Q: The target is a carrier domain-containing protein from an Anaerolineae bacterium.

Target sequence: MPASPLLSLDDFCRLIANELQLDLGAVRPEARFVEDLLVDSIRMVDLLLRLEEMQITFPIEAMWDVKTVEDAYRAYMQGASAGGQAPAEARAG

Starting nanobody, numbered sequentially along the chain: QVQLVESGGGSVQAGGSLRLSCAASGRTSNIAIVAWFRQAPGKERENVAVIGIPDGNTYYAESVKGRFTISRDNAKNTVYLQMNSLKPEDTAVYYCAALVRYATGGGGSLFTTYWGQGTQVTVSS

Predicted starting complex, target first:
């Protein structure tokens, strides 16, 4: 029964804070990655790759469409709801 | 189904330059992002440069800004990292990574990542 369930917004914020080494109190849904959290595109790519390594599905459009943590969460929910599957070769790697 | 091959690594003295290449083959049309990472012994892998494929926008880690330049040649499916003013702290294995989108049918694209084998860069003082 342990599937990879959809993260709650609170759990998503906690994950973001942990992986980007940010203060949890600062990682609020309305916080902007660049202006408020000082996370640039380099660190956003790092986040995407770390999420992939944790087998958390995330749409790549987040790199250019996401401004706030809540935007990222919506993108996460869209990717998870779509039920997409990685190519078999990519999953092995 | 993307293969990446890095080349151009080697040994140089501090202040020198190297140009790394990341040649992509296979189904390259869905590559959305190419990034260069490096990993020094005993340290976590760190992202040093990123290039977005639709518009060619580039981004750099602060530690390399002004010294490294990422660029691409779409005709050759190759991304380059020009490394100038090299410092001993730049010594690492350098990897290219390609974030390749795949469609989900639901209105967004997920991605998966392909990595090259790595190429050693050694900068001596």
């Amino acid at each position: 029964m342990p599937a990879s369930p959809l993260l709650s917004l609170d759990d998503f914020c906690r994950l973001i804070a942990n992986e980007l080494q940010l203060d949890l109190g600062a990682v609020r849904p309305e916080a902007r990655f660049v202006e408020d959290l000082l996370v640039d595109s380099i660190r956003m790519v790092d986040l995407l790759l770390r999420l992939e390594e944790m087998q958390i599905t995330f749409p790549i459009e987040a790199m250019w469409d996401v401004k706030t943590v809540e935007d990222a969460y919506r993108a996460y929910m869209q990717g998870a709801s779509a039920g997409g599957q990685a190519p078999a070769e990519a999953r092995a790697g | 189904q993307v293969q990446l091959v890095e080349s151009g690594g080697g040994s140089v003295q501090a202040g020198g330059s190297l140009r790394l290449s990341c040649a992509a083959s296979g189904r390259t049309s869905n590559i959305a992002i190419v990034a260069w990472f490096r990993q020094a012994p005993g340290k976590e892998r760190e992202n040093v440069a990123v290039i977005g494929i639709p518009d060619g926008n580039t981004y750099y880690a602060e530690s390399v800004k002004g010294r490294f330049t990422i660029s691409r040649d779409n005709a050759k499916n190759t991304v380059y990292l020009q490394m100038n003013s090299l410092k001993p702290e730049d010594t690492a294995v350098y990897y290219c990574a390609a974030l390749v989108r795949y469609a989900t049918g639901g209105g967004g694209s997920l991605f998966t990542t392909y990595w090259g084998q790595g190429t050693q860069v050694t900068v001596s003082s």

A: All structures and binding effects discussed here are computed rather than measured.

Q: What happens if the binder's CDR3 takes Tyr102 to Leu, Thr104 to His and Gly108 to Asn?

A: Predicted binding is about the same, so the starting design remains the reference. Leu102 loses tyrosine's hydrogen bond to the target's Ala86 backbone, and His104 leaves the target's Ala82 and Gly84. Asn108 gains contact with the target's Pro59, which may offset those losses.

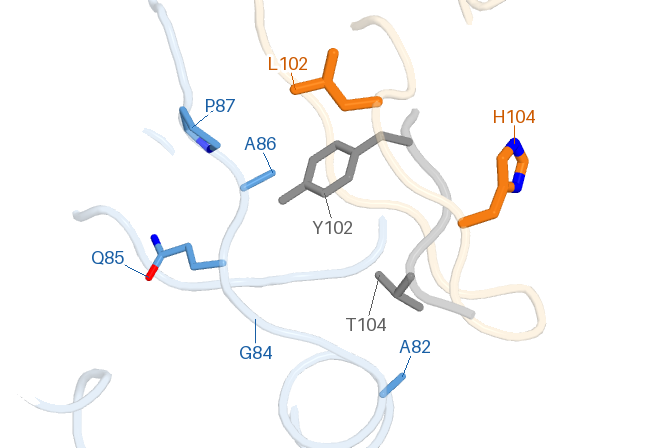
Tyr102 to Leu and Thr104 to His near target Ala82 and Gly84 through Pro87, with old side chains gray, new ones orange and target residues blue. Only one of the repeated predictions is pictured each time, with dashes for its possible hydrogen bonds; only those that persist from model to model count as bonds in the text.

Q: And Ser109 to Tyr, also in CDR3?

A: This variant is predicted to bind worse. Ser109 hydrogen-bonds to the target's Glu61 and pairs backbone to backbone with its Ile60. A bulky ring might disturb that arrangement, but the variant's placement is too uncertain to tell.

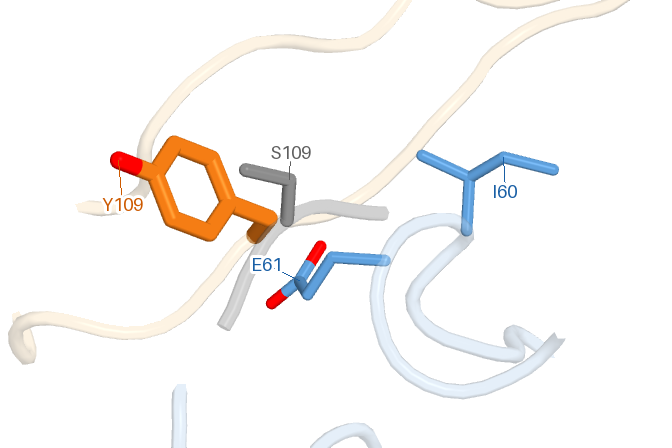
Ser109 to Tyr beside target Ile60 and Glu61.

Q: What about its neighbor, Leu110 to Ile?

A: It is predicted to bind far worse. Leu110 lies against the target's Thr57, Phe58, Pro59 and Gly84. No reliable pose emerges for the variant, but since isoleucine is equally large and similarly hydrophobic, its branching next to the backbone may be what fits poorly.

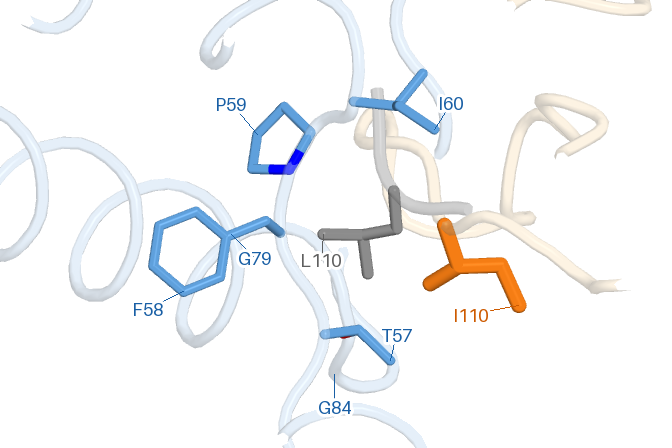
Leu110 to Ile with target Thr57 through Ile60, Gly79 and Gly84.

Q: How do Thr104 to Met and Phe111 to Tyr fare together?

A: The pair is predicted to bind far worse. In the reference, Thr104 touches the target's Ala82 and Gly84, while CDR3's Phe111 nestles against its Leu48, Glu52 and Ile60. Burying a hydroxyl there could be costly, though the pose is unresolved and neither mutation is isolated.

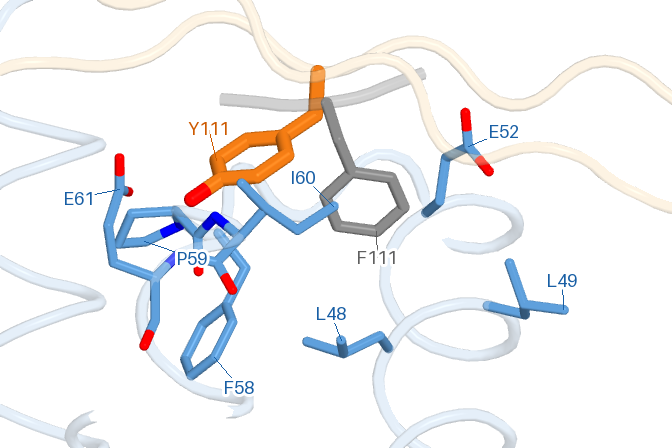
Phe111 to Tyr, laid onto the earlier pose, near target Leu48, Glu52 and Ile60.

Q: Suppose Ser109 to Asn is paired with Thr112 to Asn?

A: The prediction is worse binding. Both original CDR3 residues hydrogen-bond to target glutamates, Ser109 to Glu61 and Thr112 to Glu52. Amides differ from hydroxyls in reach and geometry, but without a dependable model of this complex, the cause stays open.

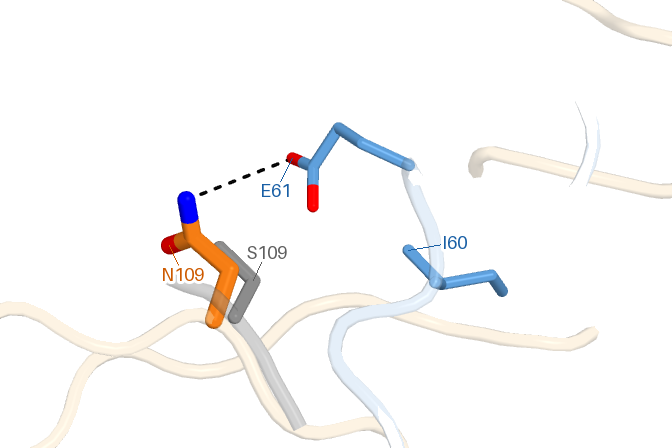
Ser109 to Asn beside target Ile60 and Glu61.

Q: What does Gly108 to Val do?

A: It is predicted to bind better and becomes the reference. Glycine only grazes the target's Glu61, whereas valine rests against its Pro59 and Gln78, plausibly covering unused surface. The binder's Arg101 gains a salt bridge to target Glu61 as Ser109 loses its hydrogen bonds there, and the Phe111 backbone bonds to target Thr57.

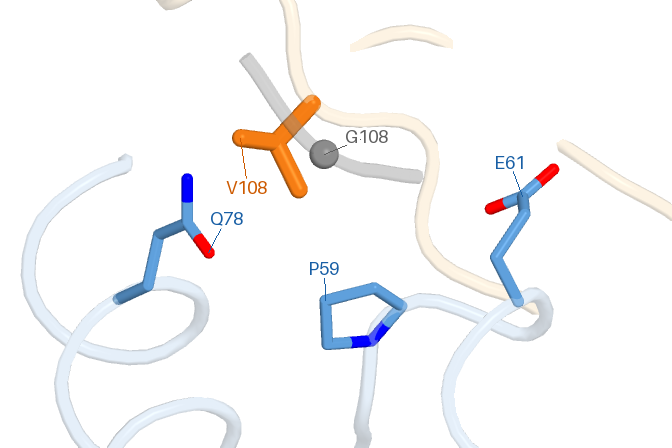
Gly108 to Val with target Pro59, Glu61 and Gln78.

Q: With Val108 in place, how does Ser109 to Tyr fare?

A: Again it is predicted to bind worse. Serine now only skims the target from Phe58 to Glu61. Tyr109 restores the backbone pairing with target Ile60, but its ring finds no steady partner, and the binder's Arg101 loses its salt bridge.

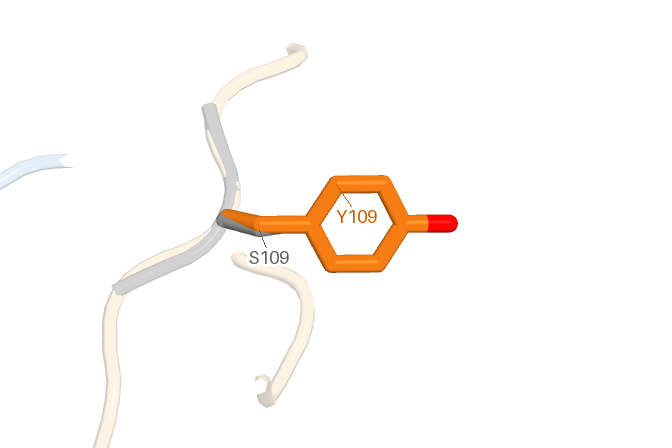
Ser109 to Tyr, with no target residue close enough to be drawn.

Q: What if Ser109 to Tyr comes with Gly52 to Asn in CDR2 and Leu99 to Ile in CDR3?

A: This combination is predicted to bind better, and all three mutations enter the reference. Asn52 reaches the target's Trp64, where glycine had no lasting contact. Ile99 keeps target Leu49 and trades Ile60 for Met63, which the binder's Phe111 now also touches. Tyr109 again pairs with the target's Ile60 backbone, and the Arg101 salt bridge again disappears. Because tyrosine alone is unfavorable, the gain probably depends on one or both of its companions.

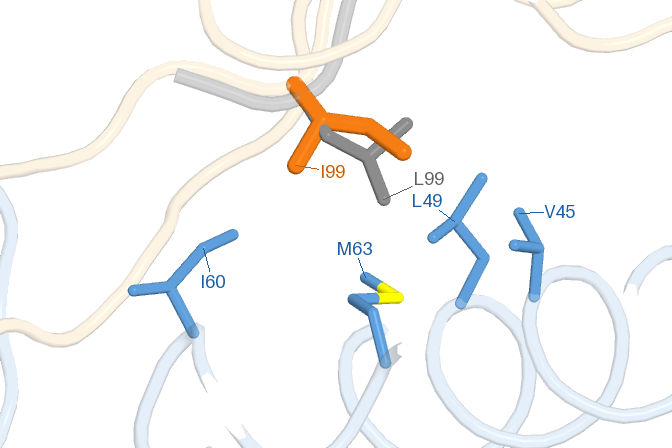
Leu99 to Ile among target Val45, Leu49, Ile60 and Met63.

Q: How about Ile33 to Leu in CDR1, with Val108 to Phe and Leu110 to Ile?

A: Far worse binding is predicted. Leu33 and Phe108 keep their predecessors' target partners, but Ile110 holds only the target's Thr57 and loses Pro59. The binder's Ile99 and Phe111 also lose target Met63. Ile110 is the likeliest cause, given its earlier result alone.

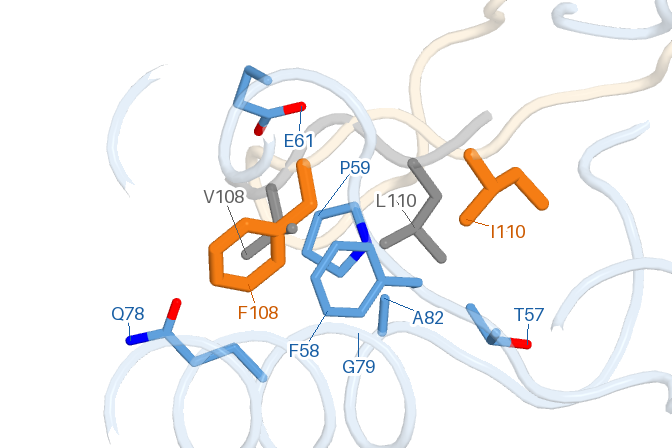
Leu110 to Ile and Val108 to Phe near target Thr57, Pro59, Gln78 and Ala82.

Q: And Arg27 to Leu in CDR1, with Tyr109 to Asn and Leu110 to Phe?

A: This variant is predicted to bind far worse. Leu27 cannot keep arginine's salt bridge to the target's Glu89, and the binder's Ile99 slips off target Met63. Yet Asn109 adds a hydrogen bond to target Glu61, and Phe110 spreads onto target Phe58, Gly79, Ala82 and Gly84. Touching more surface need not mean fitting better, and no single cause stands out.

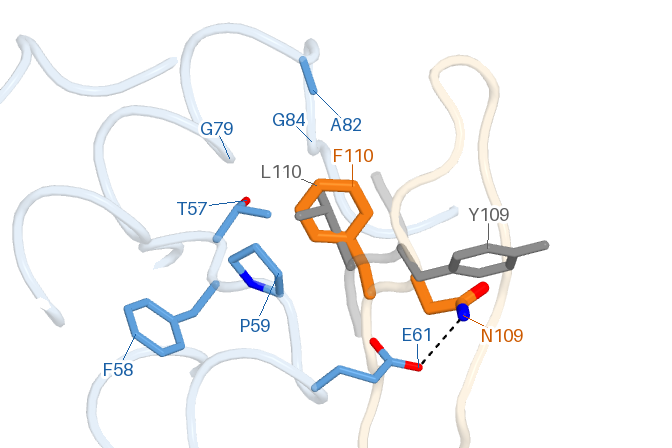
Leu110 to Phe and Tyr109 to Asn near target Thr57 through Pro59, Glu61, Gly79, Ala82 and Gly84.

Q: What comes of Thr104 to Ile with Leu110 to Gln?

A: Together they are predicted to bind far worse. Ile104 moves from the target's Ala82 to Gly84, and polar Gln110 retains target Thr57 but not Pro59. The binder's Val108 also loses target Gln78. Leucine's shape may help seat this stretch of CDR3, although the two mutations cannot be separated.

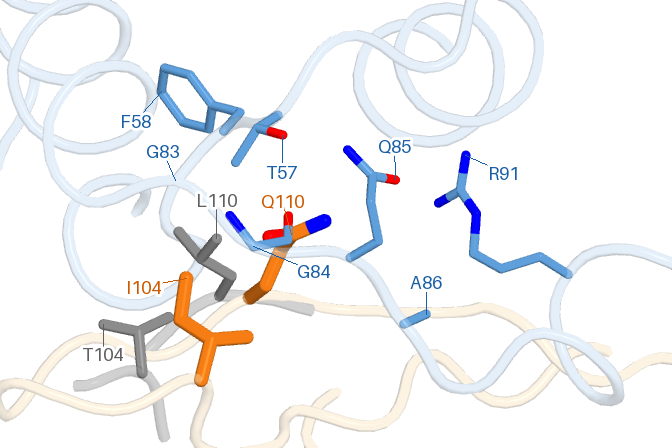
Leu110 to Gln and Thr104 to Ile near target Thr57, Phe58 and Gly83 through Ala86.

Q: Take Val50 to Pro and Tyr59 to Phe in CDR2, plus Tyr102 to Phe. What changes?

A: Binding is predicted to be far worse. Pro50 still meets the target's Ile42 and Val45, but Phe59 loses its Ile42 and Trp64, and Phe102 lacks tyrosine's hydrogen bond to its Gln85 backbone. In the binder's framework, Glu44 loses its salt bridge to target Arg50, and Asn47 its bond to the target's Ile42 backbone. Proline may distort the strand that supports this region.

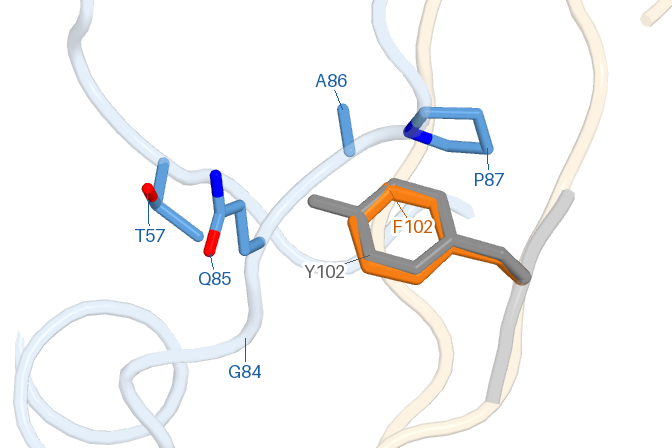
Tyr102 to Phe near target Thr57 and Gly84 through Pro87.

Q: What about Ile33 to Leu with Pro54 to Gly in CDR2?

A: The pair is predicted to bind better and is carried forward as the reference. Leu33 touches the target's Met63 and Trp64, just as isoleucine does, and neither residue at binder position 54 makes steady contact. The binder's Ala32 gains target Ile60 and the Phe111 backbone bonds to target Thr57, while Tyr59 loses target Trp64. The loops may settle differently, but the contacts do not clearly explain the gain.

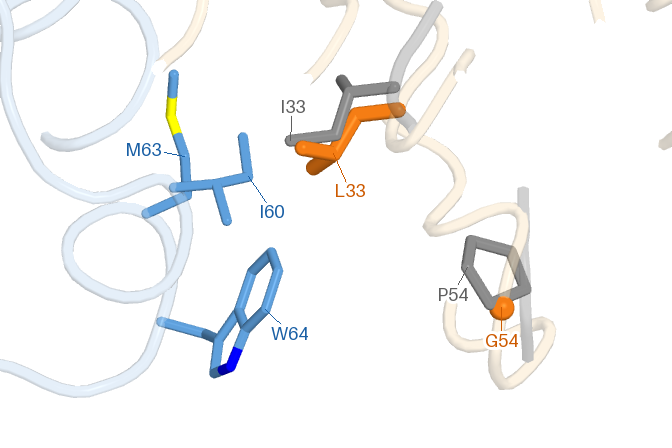
Ile33 to Leu and Pro54 to Gly with target Ile60, Met63 and Trp64.

Q: How does the binder respond to Tyr59 to Met, Tyr102 to Arg and Val108 to Tyr?

A: It is predicted to bind far worse, and its pose shifts. Met59 trades the target's Ser41 for Met63 and Trp64, Arg102 leaves target Ala86 and Pro87, and Tyr108 moves from target Pro59, Gln78 and Ala82 to Thr57. The framework salt bridges, binder Glu44 to target Arg50 and binder Arg45 to target Glu53, both break, suggesting that the new contacts cost the binder its alignment.

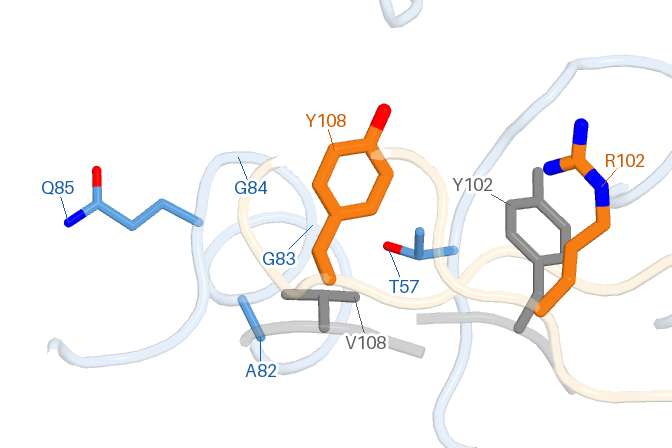
Val108 to Tyr and Tyr102 to Arg, with the old binder laid onto the new pose, near target Thr57 and Ala82 through Gln85.

Q: And Leu33 to Pro, Ile99 to Ser and Phe111 to Trp?

A: The predictions give far worse binding, in a different pose. The original residues together cover the target's hydrophobic Leu48, Leu49, Phe58, Ile60, Met63 and Trp64. All three replacements instead gather around target Asp46, with Trp111 also meeting Arg43, Leu47 and Arg50. Changing size, shape and polarity at once probably dismantles the central fit.

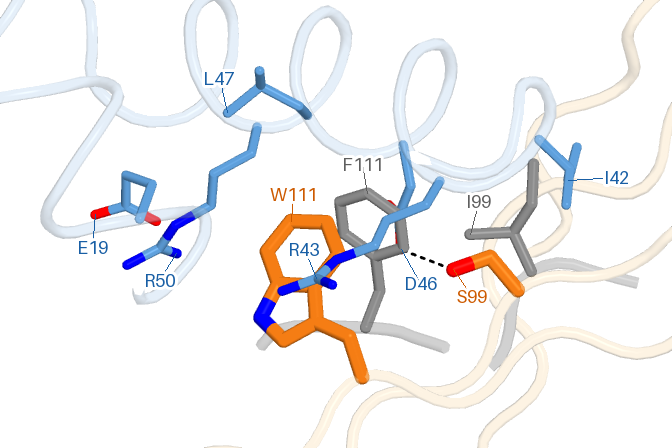
Phe111 to Trp and Ile99 to Ser, with the old binder laid onto the new pose, near target Arg43, Asp46, Leu47 and Arg50.

Q: What about Thr104 to Gly and Tyr114 to Phe, both in CDR3?

A: Predicted binding is essentially unchanged, and the reference stays. Gly104 only brushes the target's Ala82, while Phe114 keeps target Glu89 but loses the contact and backbone hydrogen bond with Ala90. These contacts with the target's C-terminal stretch appear to contribute little.

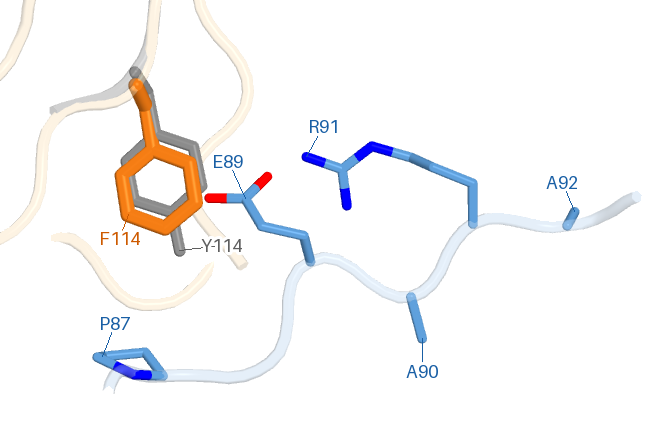
Tyr114 to Phe near target Pro87 and Glu89 through Ala92.

Q: How do Asn52 to Arg, Tyr109 to Gln and Thr113 to Phe turn out?

A: They are predicted to bind far worse. Arg52 makes firmer contact with the target's Trp64, but Gln109 loses the backbone pairing with its Ile60. In CDR3, Phe113 touches target Leu48, Leu49 and Glu52, yet gives up threonine's hydrogen bonding to Glu52. Crowding that carboxylate with a ring may be costly, though this mutation is not isolated.

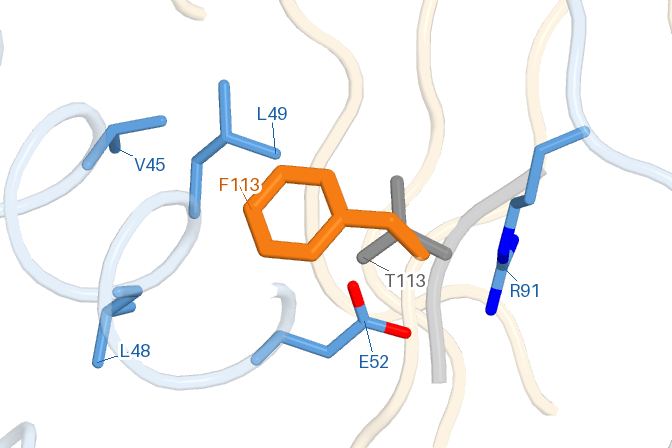
Thr113 to Phe near target Val45, Leu48, Leu49, Glu52 and Arg91.

Q: Which design is best overall?

A: The reference carrying Ile33 to Leu, Gly52 to Asn, Pro54 to Gly, Leu99 to Ile, Gly108 to Val and Ser109 to Tyr. It is predicted to bind far better than the start, with a confidently modelled interface.

Its sequence: QVQLVESGGGSVQAGGSLRLSCAASGRTSNIALVAWFRQAPGKERENVAVINIGDGNTYYAESVKGRFTISRDNAKNTVYLQMNSLKPEDTAVYYCAAIVRYATGGGVYLFTTYWGQGTQVTVSS

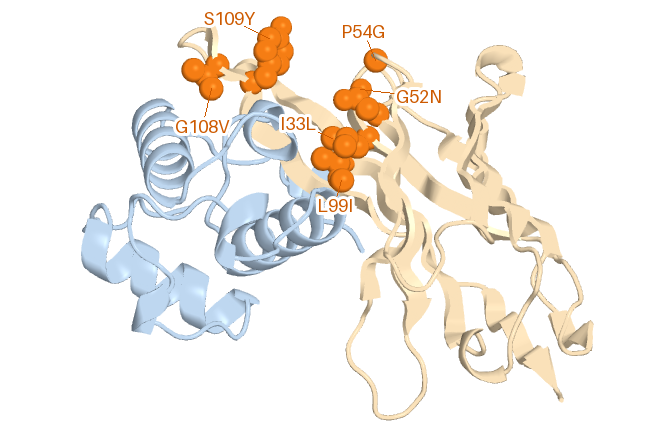
The whole final complex, with the target pale blue, the binder pale orange and side chains that differ from the start as orange spheres.

Q: What does this target want from a binder?

A: The predictions favor well-fitted hydrophobic side chains over the target's Leu48, Leu49, Ile60, Met63 and Trp64, supplied by the binder's Leu33, Ile99 and Phe111, with framework Phe37 and Trp115. Around target Pro59, they favor a compact valine at binder position 108 and leucine at 110, the positions with the clearest single-mutation evidence. Binder position 109 contributes through its backbone, and tyrosine there is favored only alongside other mutations.

Polar contacts surround this core. The favored design keeps the binder's small hydroxyl residues Thr112 and Thr113 against target Glu52, and its Glu44 and Arg45 opposite target Arg50 and Glu53. The binder's Asn47, Val50 and Tyr59 hold target Ile42, while positions 104 and 114 appear more forgiving.

Above all, the predictions argue against replacing the binder's Leu110, even with isoleucine. On weaker evidence from combined mutations, they also disfavor larger rings at binder positions 108 and 111, a ring at 113, serine at 99, and proline at 33 or 50.